Editing a nanobody against an MraZ domain-containing protein

The target is an MraZ domain-containing protein from Phycisphaerae, possibly a single domain of it.

Target sequence: MKFFGEVANQPVDPKGRLTIPKQFRAGLEEESQIFLHKYQLEVLRLVPFSTLKKEAKKYKKRAKARHLAREEFFRTFTPVTLDSQGRLLIPGVLRESYVSGDKVFVSGLGDYIKLYFNTSVEEIPDGKEHLDQIDSSA

Starting nanobody, numbered sequentially along the chain: QVKLEESGGGLVQAGGSLRLSCAASGRTFDILEMGWFRQTPGKERELVAAIYWIDGDTHYADSVKGRFTISRDNAKSTVYLQMNSLKPEDTAVYYCAALLYSSPRIYWGPGTQVTVSS

Predicted complex (target, then binder):
């Protein structure tokens, strides 16, 4: 587990580039691939490949309850990269859907990072809700 | 894709109640989460409440906890927002939203006005 701490009011530039807090960069740079994940209406996750592999193994149990194919799970993930300045571009339709202001709340949750959009609170307690378990079970 | 249609908005006095409804049509089997956002002029829209479709798990903005309740009817692909103990600060346009597994896009309803008079 590599991602701990929270950063309020992290800026997103006009092109949709989010500067990743320094404490999270080494853990992301260790990974061969990182992903943005559609998690909740107000939340994208930033998920390293090692975490995605664990979650893909767990997804099988949840898929039968909703008649979802394994492919539907993978469609919720979009590969992304950090640039040399530690910035991440939120691409295309994800940017249009999630980025409406210029601030993002960033929260490390051990194995992944949550990016909070469209919220009025400056500090968001990280909830360990049933929704995290659903995503983990994939 | 889905199409969303809200109903139930209107004018109510402080302390009153309203129930909003949002019916989804189209690829409703693909819904991951539905919820409600609200927006006042000059401000960014904010999450109010959301519900996961697979298990009915919910979450709320702190400002509405204990007063608002989100619920669903899976057979009708409909989400409801019961708004109790309304305050003038709850005055906003309320938008239904849906997140799908297989689409990168968030789908939005046209919005419904809620006005709470003091």
């Amino acid at each position: 587990m590599k991602f701990f701490g929270e950063v309020a009011n992290q800026p997103v530039d006009p092109k949709g580039r989010l500067t990743i807090p320094k404490q999270f960069r080494a853990g992301l740079e260790e990974e061969s691939q990182i992903f943005l994940h559609k998690y909740q209406l107000e939340v994208l996750r930033l998920v390293p490949f090692s975490t995605l592999k664990k979650e893909a193994k767990k997804y099988k149990k949840r898929a039968k309850a909703r008649h979802l194919a394994r492919e539907e799970f993978f469609r919720t993930f979009t590969p992304v990269t950090l640039d040399s300045q530690g910035r991440l571009l939120i691409p295309g339709v994800l940017r249009e859907s999630y980025v409406s202001g210029d601030k993002v709340f960033v929260s490390g949750l051990g194995d992944y990072i949550k990016l909070y959009f469209n919220t009025s609170v400056e500090e968001i307690p990280d909830g360990k809700e049933h929704l995290d378990q659903i995503d983990s079970s994939a | 894709q889905v199409k969303l249609e809200e109903s139930g908005g209107g004018l109510v006095q402080a302390g009153g109640s309203l129930r909003l409804s949002c019916a989804a049509s189209g690829r409703t089997f693909d819904i991951l989460e539905m919820g409600w956002f609200r927006q006042t002029p000059g401000k960014e829209r904010e999450l109010v409440a959301a519900i996961y479709w697979i298990d009915g798990d919910t979450h709320y903005a702190d400002s509405v906890k204990g007063r608002f309740t989100i619920s669903r009817d899976n057979a009708k692909s409909t989400v409801y927002l019961q708004m109790n103990s309304l305050k003038p600060e709850d005055t906003a346009v309320y938008y239904c939203a849906a997140l799908l597994y297989s689409s990168p896009r968030i789908y939005w309803g046209p919005g419904t006005q809620v006005t709470v008079s003091s």

Every structure and every effect on binding described here comes from computation rather than experiment.

The first candidate carries Tyr52Asn, and its predicted binding shows a gain over the starting nanobody. In CDR2, Tyr52 hydrogen-bonds to the backbone of target Tyr39 and rests against target Gln40. The shorter asparagine keeps no lasting contact, and binder Leu99 also loses touch with target Lys38. These losses do not explain the gain. Asn52 is carried forward, making this candidate the incumbent, the best design so far.

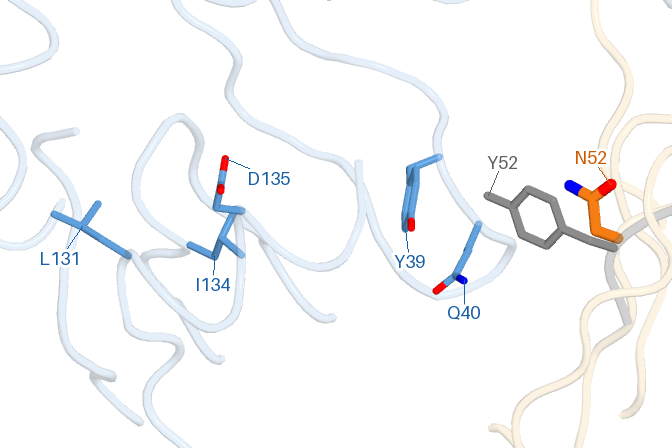
Tyr52Asn near target Tyr39 and Gln40, with the old side chain in gray, the new one in orange and target residues in blue. In every panel, a dashed line is a polar contact in that particular model; some don't hold up in repeat predictions, and the text doesn't count them.

In this binder, Leu99Val, Pro104Ala and Ile106Leu together are predicted to reduce binding sharply. In the incumbent, these CDR3 residues cover a largely hydrophobic stretch of the target: Leu99 meets Gln40 and Leu41, Pro104 meets Val93 and Leu94, and Ile106 meets Leu41, Ser97 and Tyr98. The candidate cannot be placed reliably on the target. The edits stay nonpolar, so shape or loop stiffness may matter, but none can be singled out. The incumbent stays.

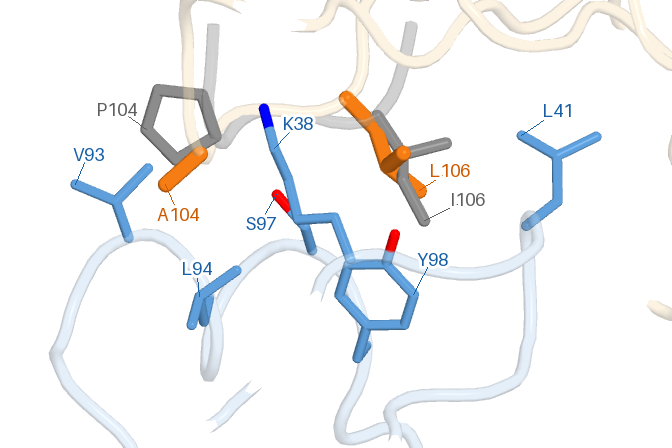
Ile106Leu and Pro104Ala with target Leu41, Val93, Leu94, Ser97 and Tyr98.

Once Leu32Pro is made, the modelled interaction is badly undermined. Leu32, in CDR1, only grazes target Lys38, Tyr39 and Thr76, and proline holds none of them. Binder Leu99 regains target Lys38, but binder His59 loses a hydrogen bond to target Gln40, and binder Pro104 leaves target Leu94. Proline restricts the backbone and lacks an amide hydrogen, so a distorted loop could explain such scattered changes. The edit is dropped.

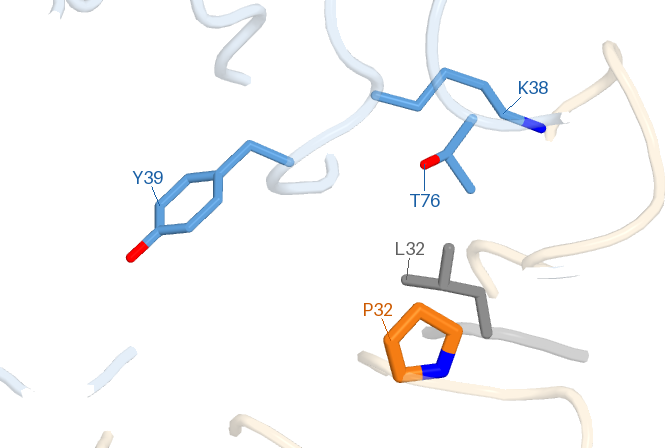
Leu32Pro beside target Lys38, Tyr39 and Thr76.

Next comes Leu100Tyr with Ser102Tyr, giving essentially no change in predicted affinity. CDR3 position 100 hydrogen-bonds to target Lys38 through its backbone, which either residue can do. Ser102 only brushes target Lys38 and Arg75, whereas Tyr102 lies against target Glu71, Glu72 and Arg75. Binder Leu99 also reaches Lys38 again. Covering these charged residues with a ring apparently brings little net benefit, and the incumbent stands.

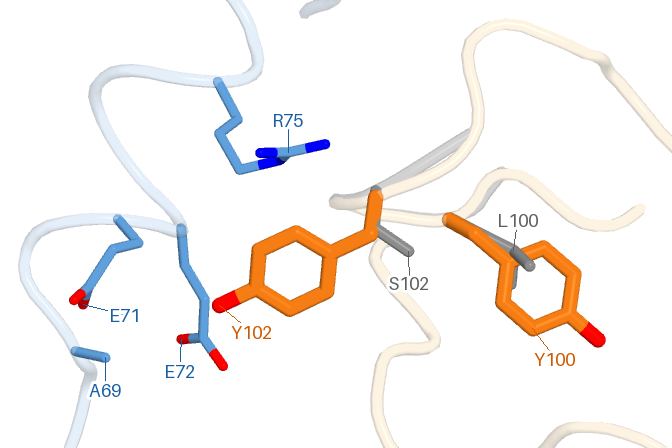
Ser102Tyr and Leu100Tyr with target Glu71, Glu72 and Arg75.

What Asp30Ser and Leu32Gln do to computed binding, relative to the incumbent, is improve it. CDR1 position 30 has no persistent target contact before or after. At position 32, glutamine replaces a glancing touch with hydrogen bonds to the backbone of target Lys38 and Tyr39, something a leucine side chain cannot offer. Binder Leu99 recovers its contact with Lys38, while binder Tyr101 gives up its backbone hydrogen bond there. Glutamine is the likelier contributor, though it is not tested alone. Both edits join the incumbent.

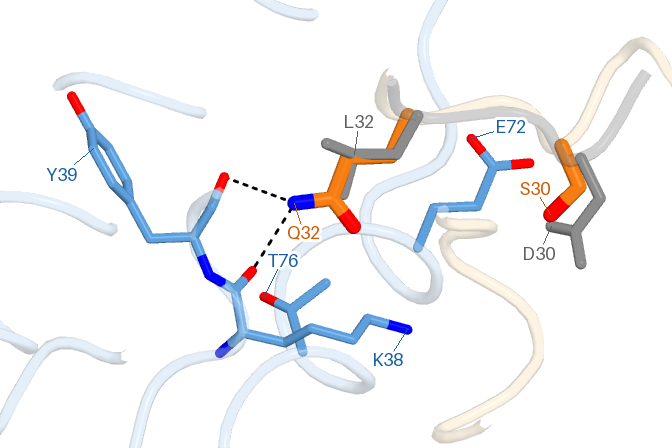
Leu32Gln and Asp30Ser with target Lys38, Tyr39, Glu72 and Thr76.

For Ser103Ala, the predicted result is parity with the incumbent. This CDR3 residue hydrogen-bonds to target Lys38 through its main chain, and alanine keeps that bond. The serine hydroxyl therefore looks dispensable. With no clear gain, the incumbent keeps Ser103.

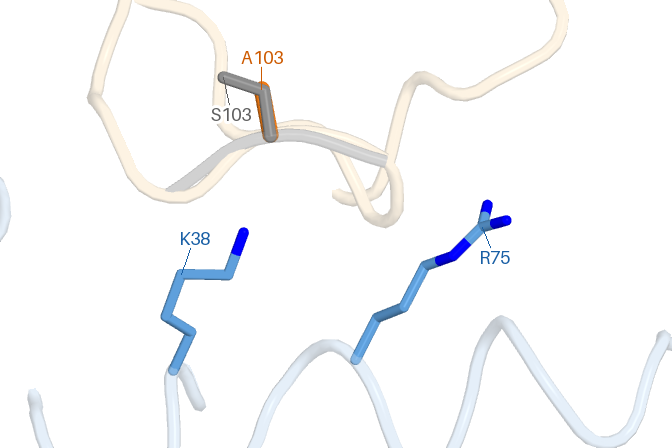
Ser103Ala near target Lys38 and Arg75.

Combining Phe29Asp, Ser103Ala and Ile106Thr boosts predicted binding. CDR1 position 29 makes no lasting target contact as either residue, and CDR3 position 103 retains its backbone bond to target Lys38. Thr106 keeps a backbone hydrogen bond to target Ser97 but sheds isoleucine's packing against target Leu41, Ser97 and Tyr98. Since Ser103Ala is neutral alone, the gain probably involves one or both of the other edits, though the contacts do not show how. All three are carried forward.

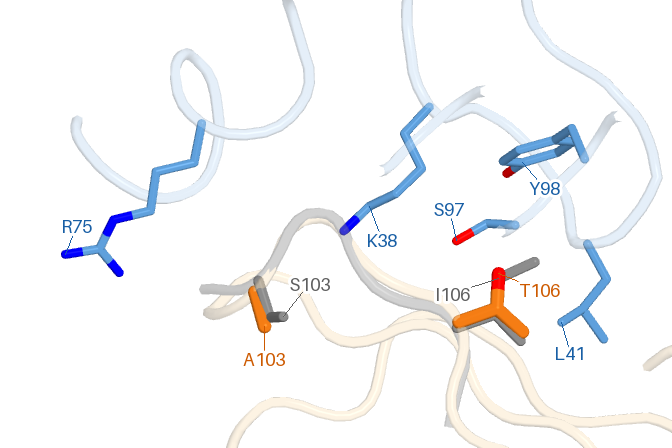
Ile106Thr and Ser103Ala with target Lys38, Leu41, Ser97 and Tyr98.

Once Ala97Lys is made, the interaction is expected to weaken. Ala97, at the base of CDR3, sits against target Leu41. Lysine keeps that contact and adds hydrogen bonds to the backbone of target Leu41 and Ser97. Binder Phe37, Ala50 and Ser102 gain contacts too, but framework Arg45 loses its own bond to the Ser97 backbone. Burying a long, charged side chain beside Leu41 may cost more than the new bonds repay. Alanine stays.

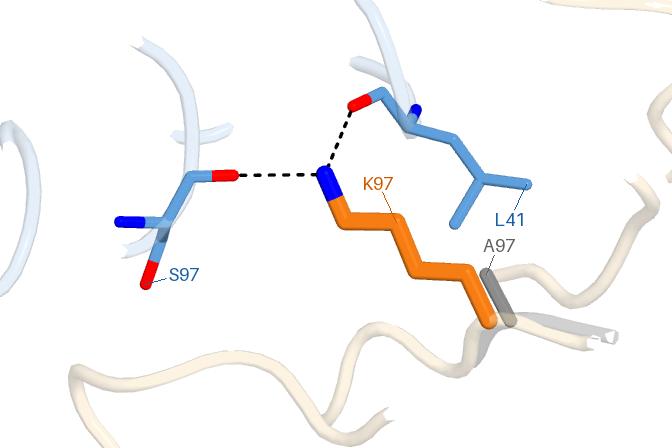
Ala97Lys with target Leu41 and Ser97.

The Ala103Gly candidate shows a loss in computed affinity. The backbone hydrogen bond from this CDR3 position to target Lys38 survives, so the contacts offer no explanation. Serine and alanine perform alike here and both have a beta carbon, which suggests that glycine leaves the loop too flexible. The incumbent keeps Ala103.

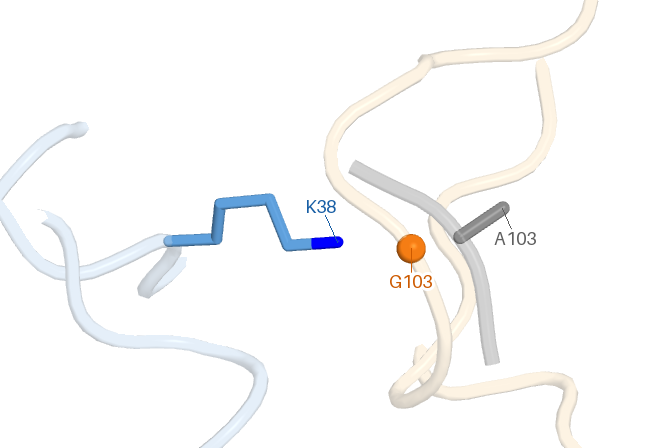
Ala103Gly beside target Lys38.

Together, Asp55Gln, Pro104Trp and Arg105Gly cut predicted binding heavily. In CDR2, position 55 goes from no regular contact to skimming target Arg62 and Arg66. In CDR3, Trp104 keeps proline's contact with target Val93 and adds Thr78, while position 105 stays in marginal contact with target Val93 and Ser97. Little is visibly lost. Removing a proline and adding a glycine next door could loosen the loop, but the edits are not separated, and none is kept.

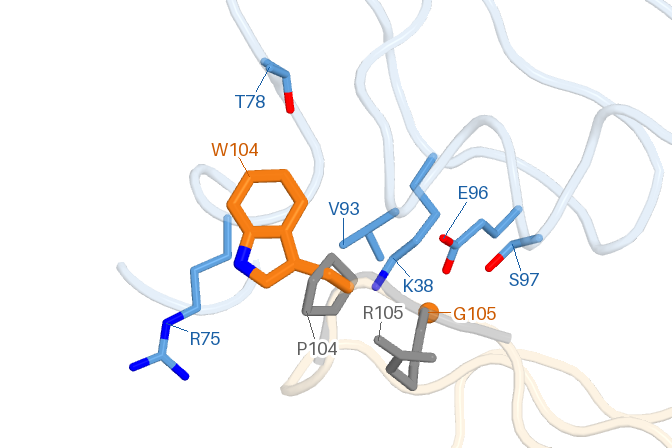
Pro104Trp and Arg105Gly with target Thr78, Val93 and Ser97.

With His59Thr, the modelled result is a large loss relative to the incumbent. His59, in CDR2, lies against target Gln40 and Glu42 and hydrogen-bonds to Glu42. With threonine, the nanobody shifts and this position meets target Lys2 instead. Framework Phe37 loses its contact with target Asn118, and Leu47 its backbone-to-backbone hydrogen bond to that residue. Binder Glu33 moves away from the like-charged Glu42, evidently without compensating. Threonine is probably too short to stand in for a histidine that helps fix the binding orientation. His59 stays.

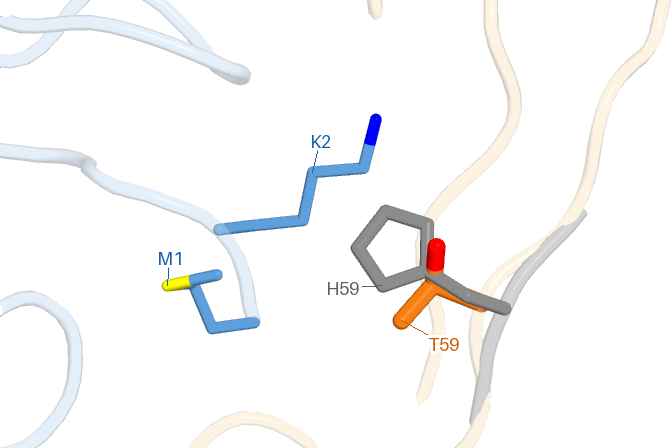
His59Thr with target Met1 and Lys2, the old binder laid onto the new pose.

In this binder, Leu99Tyr with Pro104Trp is computed to reduce binding severely. In the incumbent's CDR3, Leu99 nestles against target Lys38, Gln40 and Leu41, and Pro104 against target Val93. With both aromatic replacements, no trustworthy binding arrangement emerges. The rings may be too bulky, although either edit could be responsible. Both are discarded.

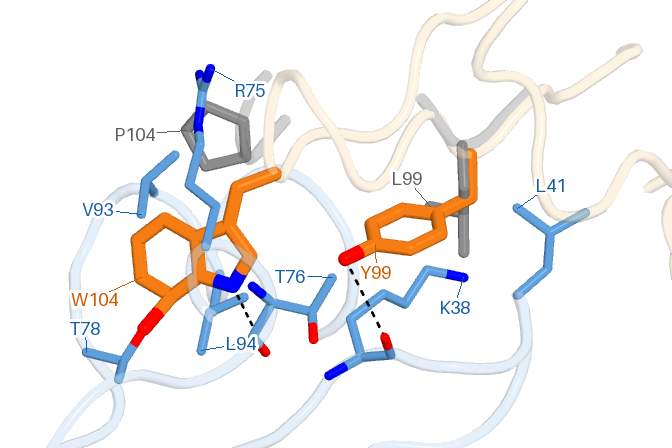
Pro104Trp and Leu99Tyr with target Lys38, Leu41, Val93 and Leu94.

Once Asn52Tyr, Ile54Phe and Ala103Ser are made, the predicted interaction is greatly weakened. In CDR2, the restored Tyr52 only brushes target Tyr39, and position 54 trades target Leu68 for Arg66. Ser103 keeps the backbone bond to target Lys38. In the framework, Phe37 and Leu47 lose target Asn118, and Arg45 loses target Ser97. Since serine and alanine performed alike at 103 earlier, the enlarged CDR2 residues are the likelier cause, perhaps by nudging the framework away. The incumbent remains.

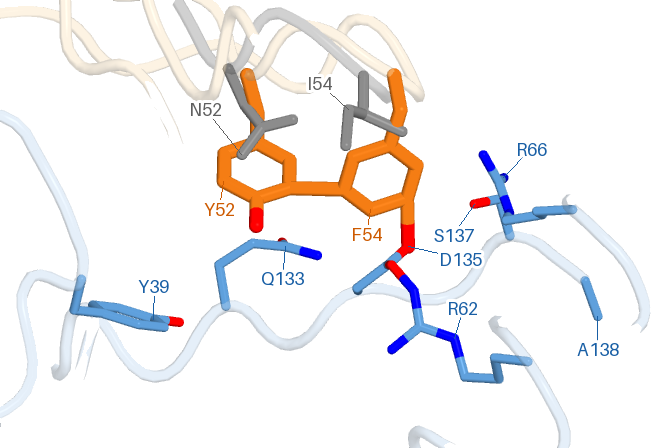
Ile54Phe and Asn52Tyr with target Tyr39, Arg62 and Arg66.

The candidate with Leu99Asp and Tyr101Arg shows a steep loss in expected affinity. In CDR3, Asp99 forms a salt bridge with target Lys38 and a hydrogen bond to target Tyr98, still touching Leu41 but no longer Gln40. Arg101 replaces tyrosine's packing against target Glu72 and Thr76 with a salt bridge to Glu72. Charged groups must shed water to pair up, and these pairs may not repay that cost plus the lost nonpolar surface. Neither edit is tested alone, and neither is kept.

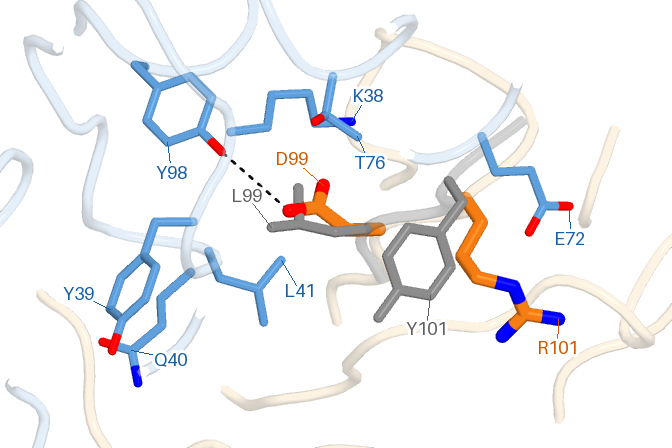
Leu99Asp and Tyr101Arg with target Lys38, Leu41, Glu72, Thr76 and Tyr98.

What Gln32Asp and Ala50Tyr do to predicted binding is reduce it drastically. In the incumbent, CDR1 Gln32 hydrogen-bonds to the backbone of target Lys38, and CDR2 Ala50 sits just within reach of target Leu41. The candidate yields no dependable placement. Aspartate is shorter than glutamine and cannot donate a side-chain hydrogen bond, while tyrosine may crowd Leu41; either could account for the result. The incumbent is unchanged.

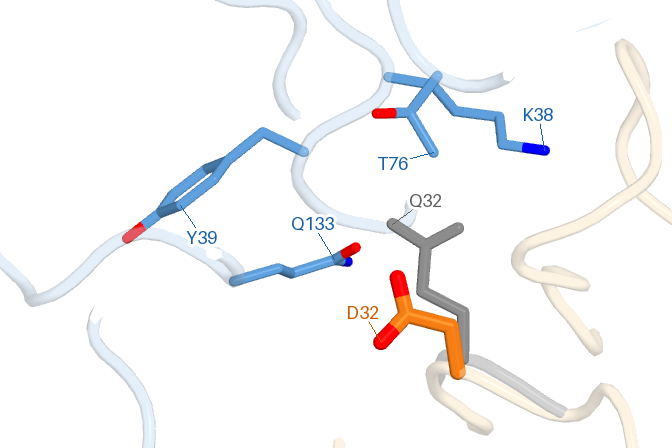
Gln32Asp near target Lys38 and Tyr39, the variant laid onto the earlier design's pose.

The best design overall carries Phe29Asp, Asp30Ser, Leu32Gln, Tyr52Asn, Ser103Ala and Ile106Thr. It is predicted to bind far better than the starting nanobody, with a confidently modelled interface.

Final sequence: QVKLEESGGGLVQAGGSLRLSCAASGRTDSIQEMGWFRQTPGKERELVAAINWIDGDTHYADSVKGRFTISRDNAKSTVYLQMNSLKPEDTAVYYCAALLYSAPRTYWGPGTQVTVSS

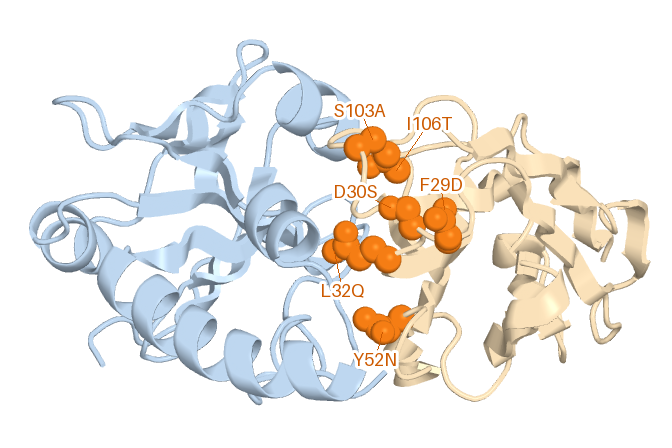
The whole final complex, with the target in pale blue, the binder in pale orange and side chains that differ from the start as orange spheres.

The predictions favor a binder centred on the target stretch from Lys38 to Glu42. Target Leu41 is surrounded by binder Glu33, Phe37, Ala97 and Leu99, and the best design keeps position 97 small and position 99 a leucine. Target Lys38 takes hydrogen bonds from the binder backbone at 100 and 103, where alanine or serine suits better than glycine. Its own backbone bonds to Gln32, suggesting a long, neutral polar side chain there. The clearest single-edit case is for keeping His59 against target Gln40 and Glu42.

Around that centre, the favored design holds Tyr101 against target Glu72 and Thr76, Pro104 against target Val93 and Ile54 against target Leu68, with asparagine preferred to tyrosine at 52. Binder Arg45 and the Thr106 backbone bond to target Ser97, while framework Phe37, Leu47 and Glu46 engage target Asn118 and Ser120.

The predictions argue against proline at 32, threonine at 59, lysine at 97 and glycine at 103. Less certainly, because those edits come in groups, they discourage aromatic bulk at 50, 54, 99 and 104, and trading the packing at 99 and 101 for salt bridges. Added contacts alone are a poor guide here, and the better designs keep the central fit while changing its margins.